# Side chains at the interface of a minibinder and a bacterial pyrophosphokinase

The starting design is a 65-residue minibinder that lays three strands and their adjoining loops against a helix and a neighboring strand of its target, the bacterial enzyme 2-amino-4-hydroxy-6-hydroxymethyldihydropteridine pyrophosphokinase.

Target sequence: MNKIFLGLGSNVGDRLTNLNRAIKILSDKIQILKVSKIYETKPIGVENQPDFLNMAVMGQTELDHLSLFEFVKNVEKQVGRVYRYRWGPREIDIDILFYNDLIYKSKALEIPHPRLHERDFVLKPLMDLDPDFIHPVFKKSIRELYEELK

Starting binder sequence: QRSSSGIEYYSLSIPMPDGGVLFLLVEADPENLEPQKVYRATNKYDDLSDEEVKRLAIEAVRKLQ

In silico complex, binder last:
């Protein structure tokens, strides 16, 4: 079993329903152990988009990181993600934040997520899940990263 | 969490007698703490009635105060 953290966001349609559907399908292959609070956040840079609901989940899976990535992309499609334009509104986004202490980079997938330490809408939910978890690149806890962002 | 519309969104983790956890996502009116929508986030407890789940959600939301 591999320890994972996933970030989830929705800013179009029934946002809570989109989050729920995503988590429900994720639970087919991921044992959900902890679920963060739900945060409402404003979109950055594009004022005419709806607010996001953001959250994160911690769980365990037998999937390797590549299979997990394919599974997550399939879940996004099942919930009904429609591409509109870069950084546009989305029924669902599911990001792999951590896989264990793995450091992995390819064109399509980077673990840990390359931007999580810059995003309060990611770090805040992670604080609900495991504030003492150590980022394998920065060698800092989620708590330390969150304090540095403030 | 308060939204711009006055609706609050809750994530609830309810310990169950069998040692598992019932995960719920809830949309509630903050003034009366009455859940407007209650969603089961995982499949484990699909055999509970909607009434039982709503009662558990109400109790859990009230404990957050």
């Amino acid at each position: 079993m591999n320890k994972i953290f996933l970030g989830l966001g929705s800013n179009v349609g029934d946002r809570l329903t989109n989050l729920n559907r995503a988590i429900k399908i994720l639970s087919d292959k991921i044992q959900i152990l902890k679920v963060s609070k739900i945060y409402e956040t404003k979109p950055i840079g594009v004022e005419n988009q709806p607010d996001f609901l953001n959250m994160a989940v911690m769980g365990q899976t037998e999937l390797d990181h590549l299979s997990l990535f394919e599974f997550v992309k399939n879940v996004e499609k099942q919930v009904g993600r429609v591409y509109r334009y870069r950084w546009g509104p989305r029924e669902i986004d599911i990001d792999i934040l951590f896989y264990n202490d793995l450091i992995y980079k390819s064109k399509a997938l980077e673990i840990p997520h390359p931007r999580l330490h810059e995003r309060d809408f990611v770090l805040k939910p992670l604080m609900d899940l495991d504030p003492d978890f150590i980022h394998p690149v920065f060698k800092k806890s989620i708590r330390e990263l969150y304090e540095e962002l403030k | 969490q308060r939204s711009s519309s006055g609706i609050e969104y809750y994530s609830l983790s309810i310990p169950m007698p069998d040692g598992g956890v019932l995960f719920l996502l809830v949309e509630a009116d903050p003034e009366n703490l009455e859940p407007q929508k209650v969603y089961r986030a995982t499949n484990k407890y699909d055999d509970l009635s909607d009434e039982e789940v709503k009662r558990l959600a109400i109790e859990a939301v009230r404990k957050l105060q």

Binder residues Y9, F23, L25 and Y39 rest against a largely nonpolar surface that includes target L16, L19, I32, V35 and I38. Binder K37 forms a salt bridge with target D14, and the binder segment from R40 to D46 gathers around target K24.

All structures and outcomes here come from computation, not from measurement. Each candidate is built on and compared with the baseline, the best design so far.

## The loop and the second strand

The first mutation, D46Y, is expected to reduce affinity. The aspartate in this binder loop pairs with target K24, whereas the uncharged tyrosine finds no lasting partner. Binder T42 and N43 also lose their hydrogen bonds to that lysine, and T42 leaves target I32, so the cost may extend beyond the salt bridge.

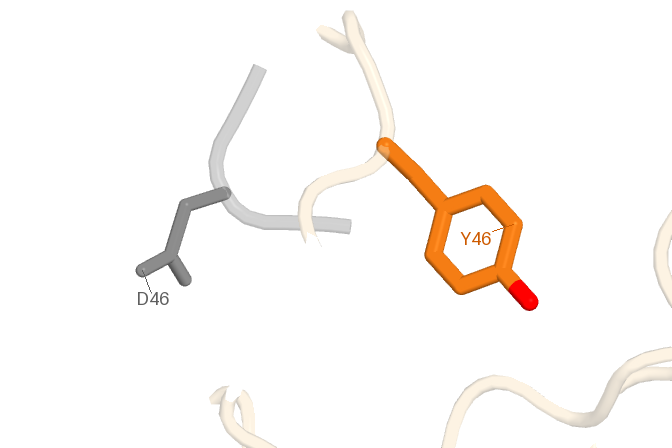
D46Y with the old binder laid onto the new pose, the old side chain gray and the new orange; target residues, blue in other close-ups, are too distant to appear. Each close-up shows one of several predicted models, with close polar atoms joined by dashes; the description keeps to bonds found in a majority of the models.

With L25Y, on the second strand, the binder is predicted to bind far more weakly. Leucine nestles against target L16, L19 and N20, but the tyrosine variant cannot be placed reliably. A larger ring with a polar tip probably fits poorly here.

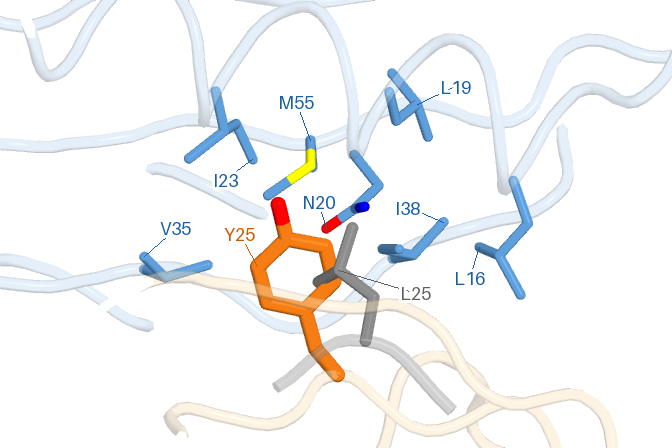
L25Y among target L16, L19, N20, I23, V35, I38 and M55.

E27R leaves predicted binding essentially unchanged. Glutamate and arginine both merely graze target L16, which suggests that charge matters little at this point on the second strand. The starting design remains the baseline.

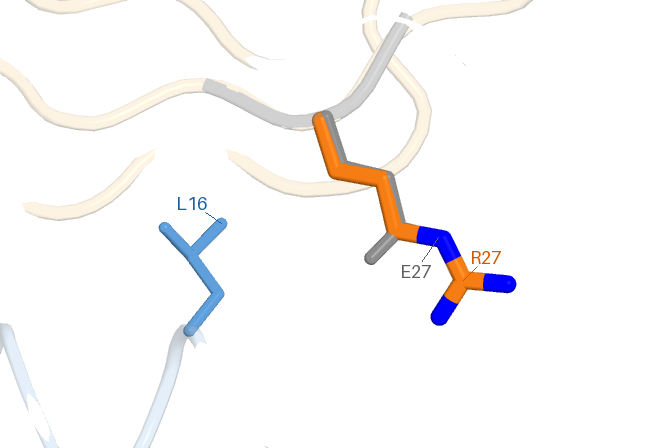
E27R beside target L16.

Back in the loop, N43Y is predicted to be harmless, though it is not kept. Tyrosine still leans on target K24 but gives up the asparagine's hydrogen bonds to target K24 and D28. The bond from the binder's T42 backbone to that lysine goes too, so these bonds appear dispensable.

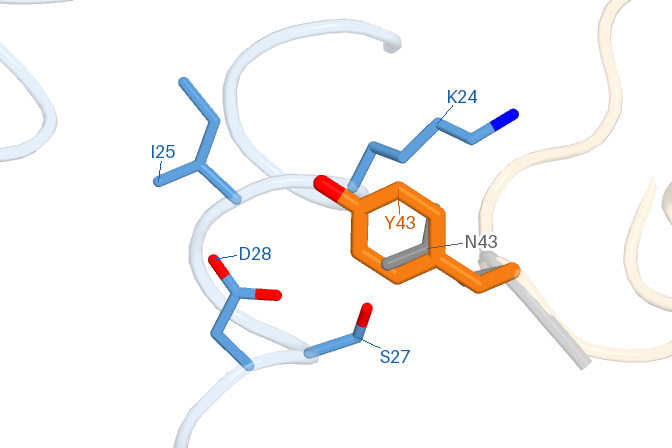
N43Y with target K24, I25, S27 and D28.

## Across the sheet and its flanks

The candidate combining S3Y, Y39I and D46Q comes out far behind in the prediction. In the baseline, binder S3 only brushes target E40, Y39 lies against target L16, T17 and N20, and D46 pairs with target K24. The mutations remove both the hydroxyl-bearing ring and the charge, and no dependable binding mode emerges. Their separate effects cannot be told apart.

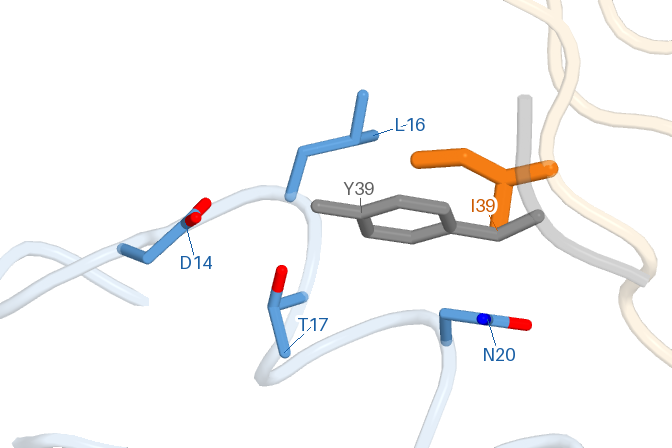
Y39I near target D14, L16, T17 and N20.

Together, Q1I, F23Q and T42E are expected to reduce affinity sharply. Beforehand, binder Q1 touches target I38, F23 covers the target strand from I32 to V35, and T42 meets target S27 and I32. Afterward, the binder's placement is uncertain. Putting an amide and a charge beside nonpolar target I32 is a plausible cause, but no mutation is isolated.

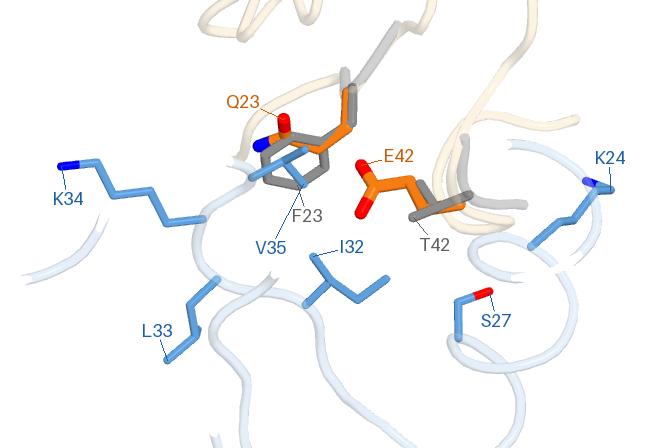
F23Q and T42E with target K24, S27 and I32 through V35.

E27F is predicted to be very harmful. The original glutamate hardly reaches target L16, and the variant has no reliable docked position, so the contacts do not explain the loss. Since flexible arginine is tolerated, the rigid ring may be the difficulty.

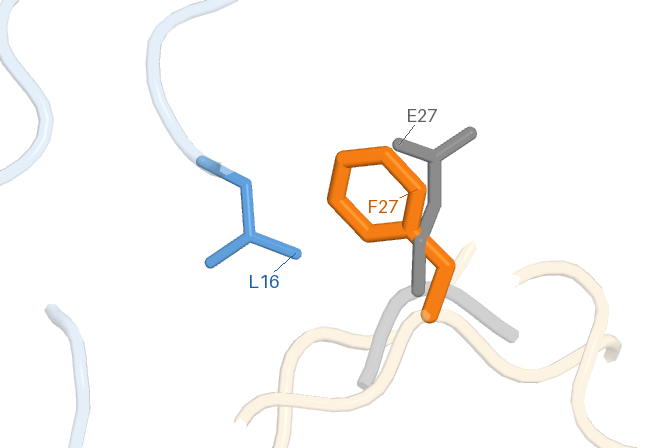
E27F next to target L16.

With A41K, predicted binding is greatly reduced. This loop alanine sits close enough to the target helix for a main-chain hydrogen bond with target K24. The lysine variant yields no trustworthy complex, perhaps because a long, charged side chain has no room there.

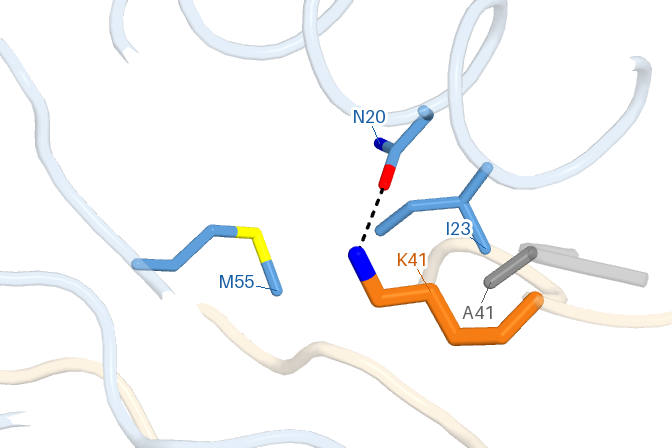
A41K with target N20, I23 and M55.

A candidate carrying Y10M, L25A and A41F is predicted to bind much more weakly. Binder Y10 only skims target I38, while L25 and A41 sit directly against the target helix. The new arrangement is unresolved; shrinking the leucine could leave a gap and enlarging the alanine could cause crowding, but neither is tested alone.

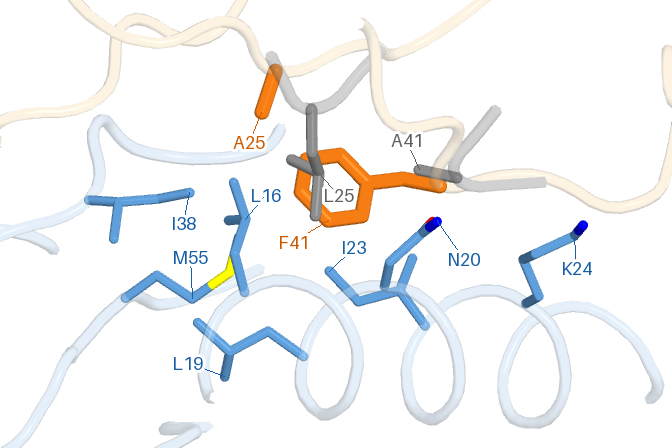
A41F and L25A amid target L16, L19, N20, I23, K24, I38 and M55.

## The first strand

S11G comes out ahead in the prediction and becomes the baseline. Serine hydrogen-bonds to the backbone of target S36 and rests on target I38, whereas glycine makes only glancing contact. Elsewhere, binder S13 gains a hydrogen bond to the backbone of target V35, and binder L25 and A41 reach target I23, although binder Y39 and T42 shed some contacts. Removing a side chain may let the sheet settle more favorably.

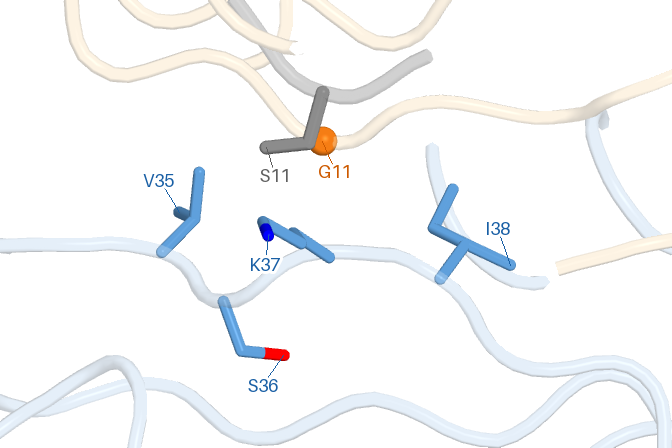
S11G opposite target V35, S36, K37 and I38.

Added to that baseline, S13N is expected to enhance affinity and is carried forward. Asparagine preserves the hydrogen bond to the backbone of target V35 and also presses against target K34 and V35. The backbone of binder R40 gains a bond to target N20. The larger amide seems to fill space while still serving the polar partner.

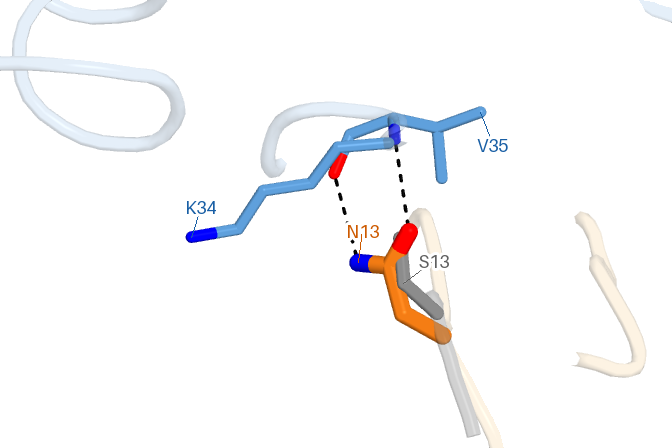
S13N alongside target K34 and V35.

## Around the start of the target helix

Predicted binding is improved by E27A, Y39H and L64E together, and all three join the baseline. On the third strand, histidine keeps the tyrosine's contacts with target L16 and N20 and its hydrogen bond to target T17, and now also packs against that threonine. Binder A27 stays at the fringe of target L16, while E64, on the binder's helix, comes just within reach of target K37. A snugger ring or a favorable charge could contribute, but the credit belongs to the set.

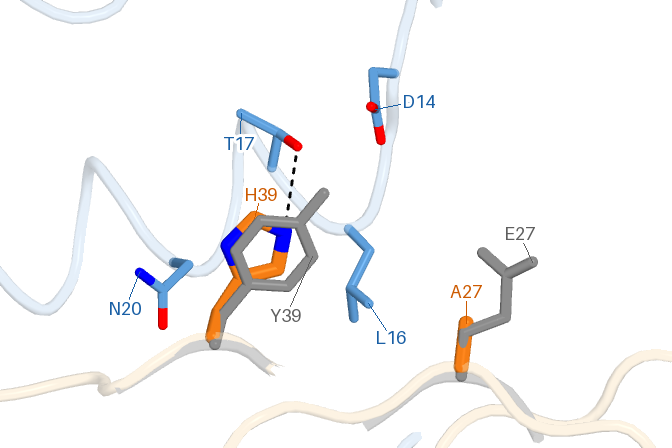
Y39H and E27A with target D14, L16, T17 and N20.

The combination of Y10W, K37R and H39V is predicted to be strongly harmful. Binder position 10 stays marginal, and arginine retains the lysine's links to target D14 and T17 while adding contact with target L16. Valine, however, touches only target N20, giving up the histidine's hold on target L16 and T17, and binder R40 loses its bond to target N20. The missing ring is the likeliest explanation, though it is not isolated.

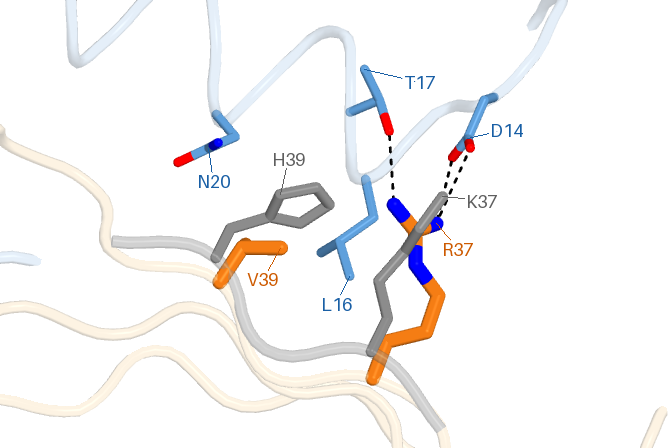
K37R and H39V facing target D14, L16, T17 and N20.

## The nonpolar center and its rim

L25K falls far behind in the prediction. In this baseline, the leucine is surrounded by target L16, L19, N20, I23, I38 and M55. With lysine, no convincing complex forms, probably because burying a charge among these mostly oily side chains is costly.

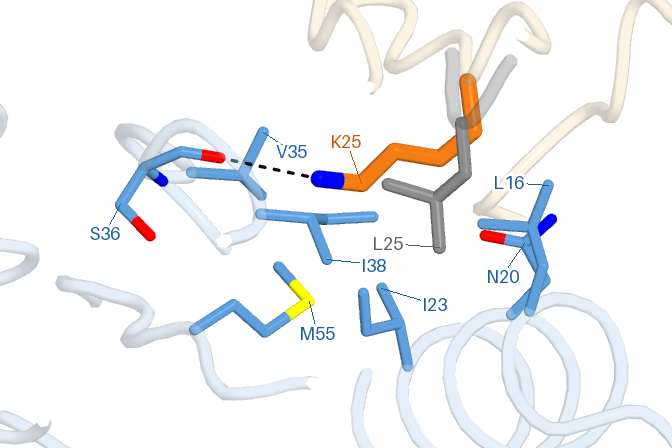
L25K among target L16, N20, I23, V35, S36, I38 and M55.

F23A is expected to reduce affinity substantially. Phenylalanine spans target I32, L33, K34 and V35, but alanine reaches only the last of these. This single mutation suggests that the ring's broad coverage of the target strand matters in its own right.

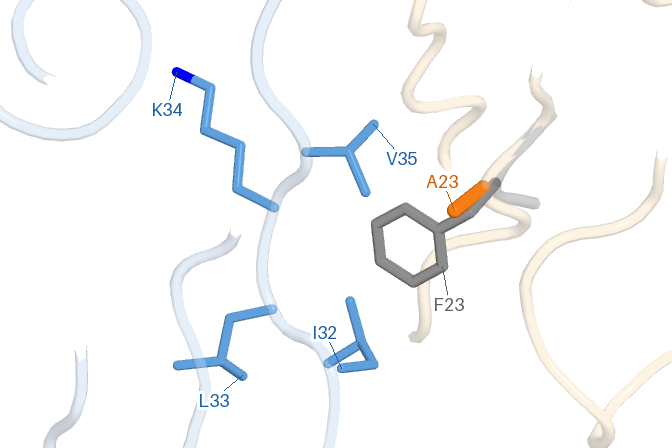
F23A against target I32, L33, K34 and V35.

After N43S, predicted binding is about the same, and the baseline stays. The asparagine by now only grazes target K24, and serine makes no persistent contact, so there is apparently little to lose.

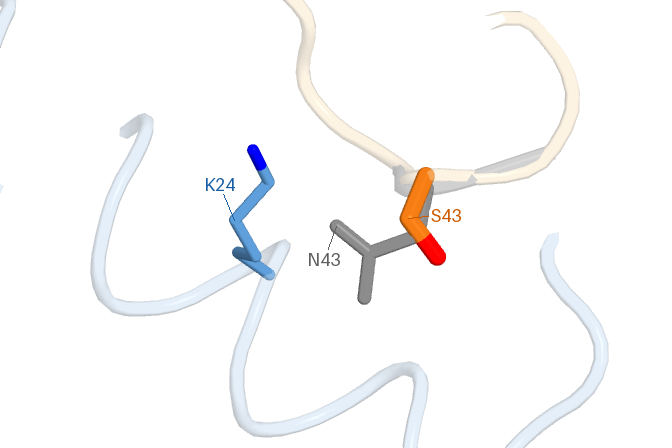
N43S near target K24.

With L12I, L25P and R40S, the binder is predicted to bind far more weakly. In the baseline, binder L12 scarcely meets target V35, L25 fills the nonpolar center, and R40 makes backbone hydrogen bonds with target N20 and K24. The variant cannot be positioned with confidence. Proline, which lacks a backbone NH and tends to disrupt strands, is a reasonable suspect, but the other mutations may contribute.

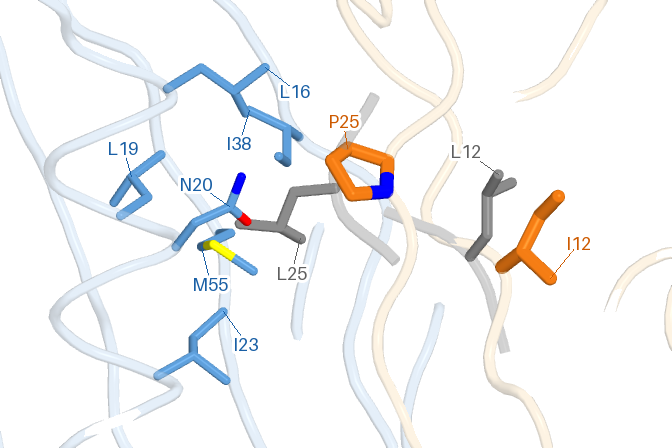
L25P and L12I with target L16, L19, N20, I23, I38 and M55.

## The interface as a whole

The best design overall carries S11G, S13N, E27A, Y39H and L64E. Its interface is modelled with confidence, and it is predicted to bind far more tightly than the start.

Final binder sequence: QRSSSGIEYYGLNIPMPDGGVLFLLVAADPENLEPQKVHRATNKYDDLSDEEVKRLAIEAVRKEQ

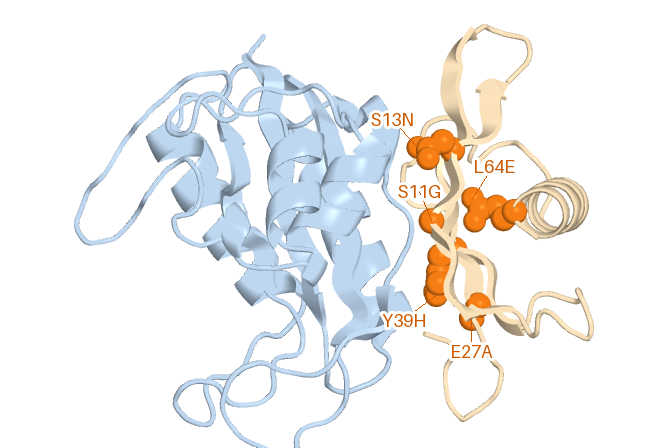
The final complex, with the target pale blue, the binder pale orange and the side chains that differ from the start as orange spheres.

Against this target, the predictions favor a closely fitted nonpolar center: leucine at binder position 25, among target L16, L19, I23, I38 and M55, and a broad phenylalanine at binder position 23, over the target strand. Binder Y9 extends this surface, though it is never varied. Small residues are favored where the chains come close, as with binder G11 and A41.

Around that center, the favored design matches polar groups to partners. Binder N13 bonds to the backbone of target V35, binder K37 pairs with target D14, and a hydrogen-bonding ring at binder position 39 meets target T17. The backbones of binder R40 and A41 engage target N20 and K24. Aspartate is preferred to tyrosine at binder position 46 in the starting design, although its salt bridge is not among the final contacts.

The predictions tolerate tyrosine or serine at binder position 43 and a charge reversal at 27. They argue against tyrosine or lysine at binder position 25, alanine at 23, lysine at 41 and phenylalanine at 27, and, less directly, against giving up the ring at 39.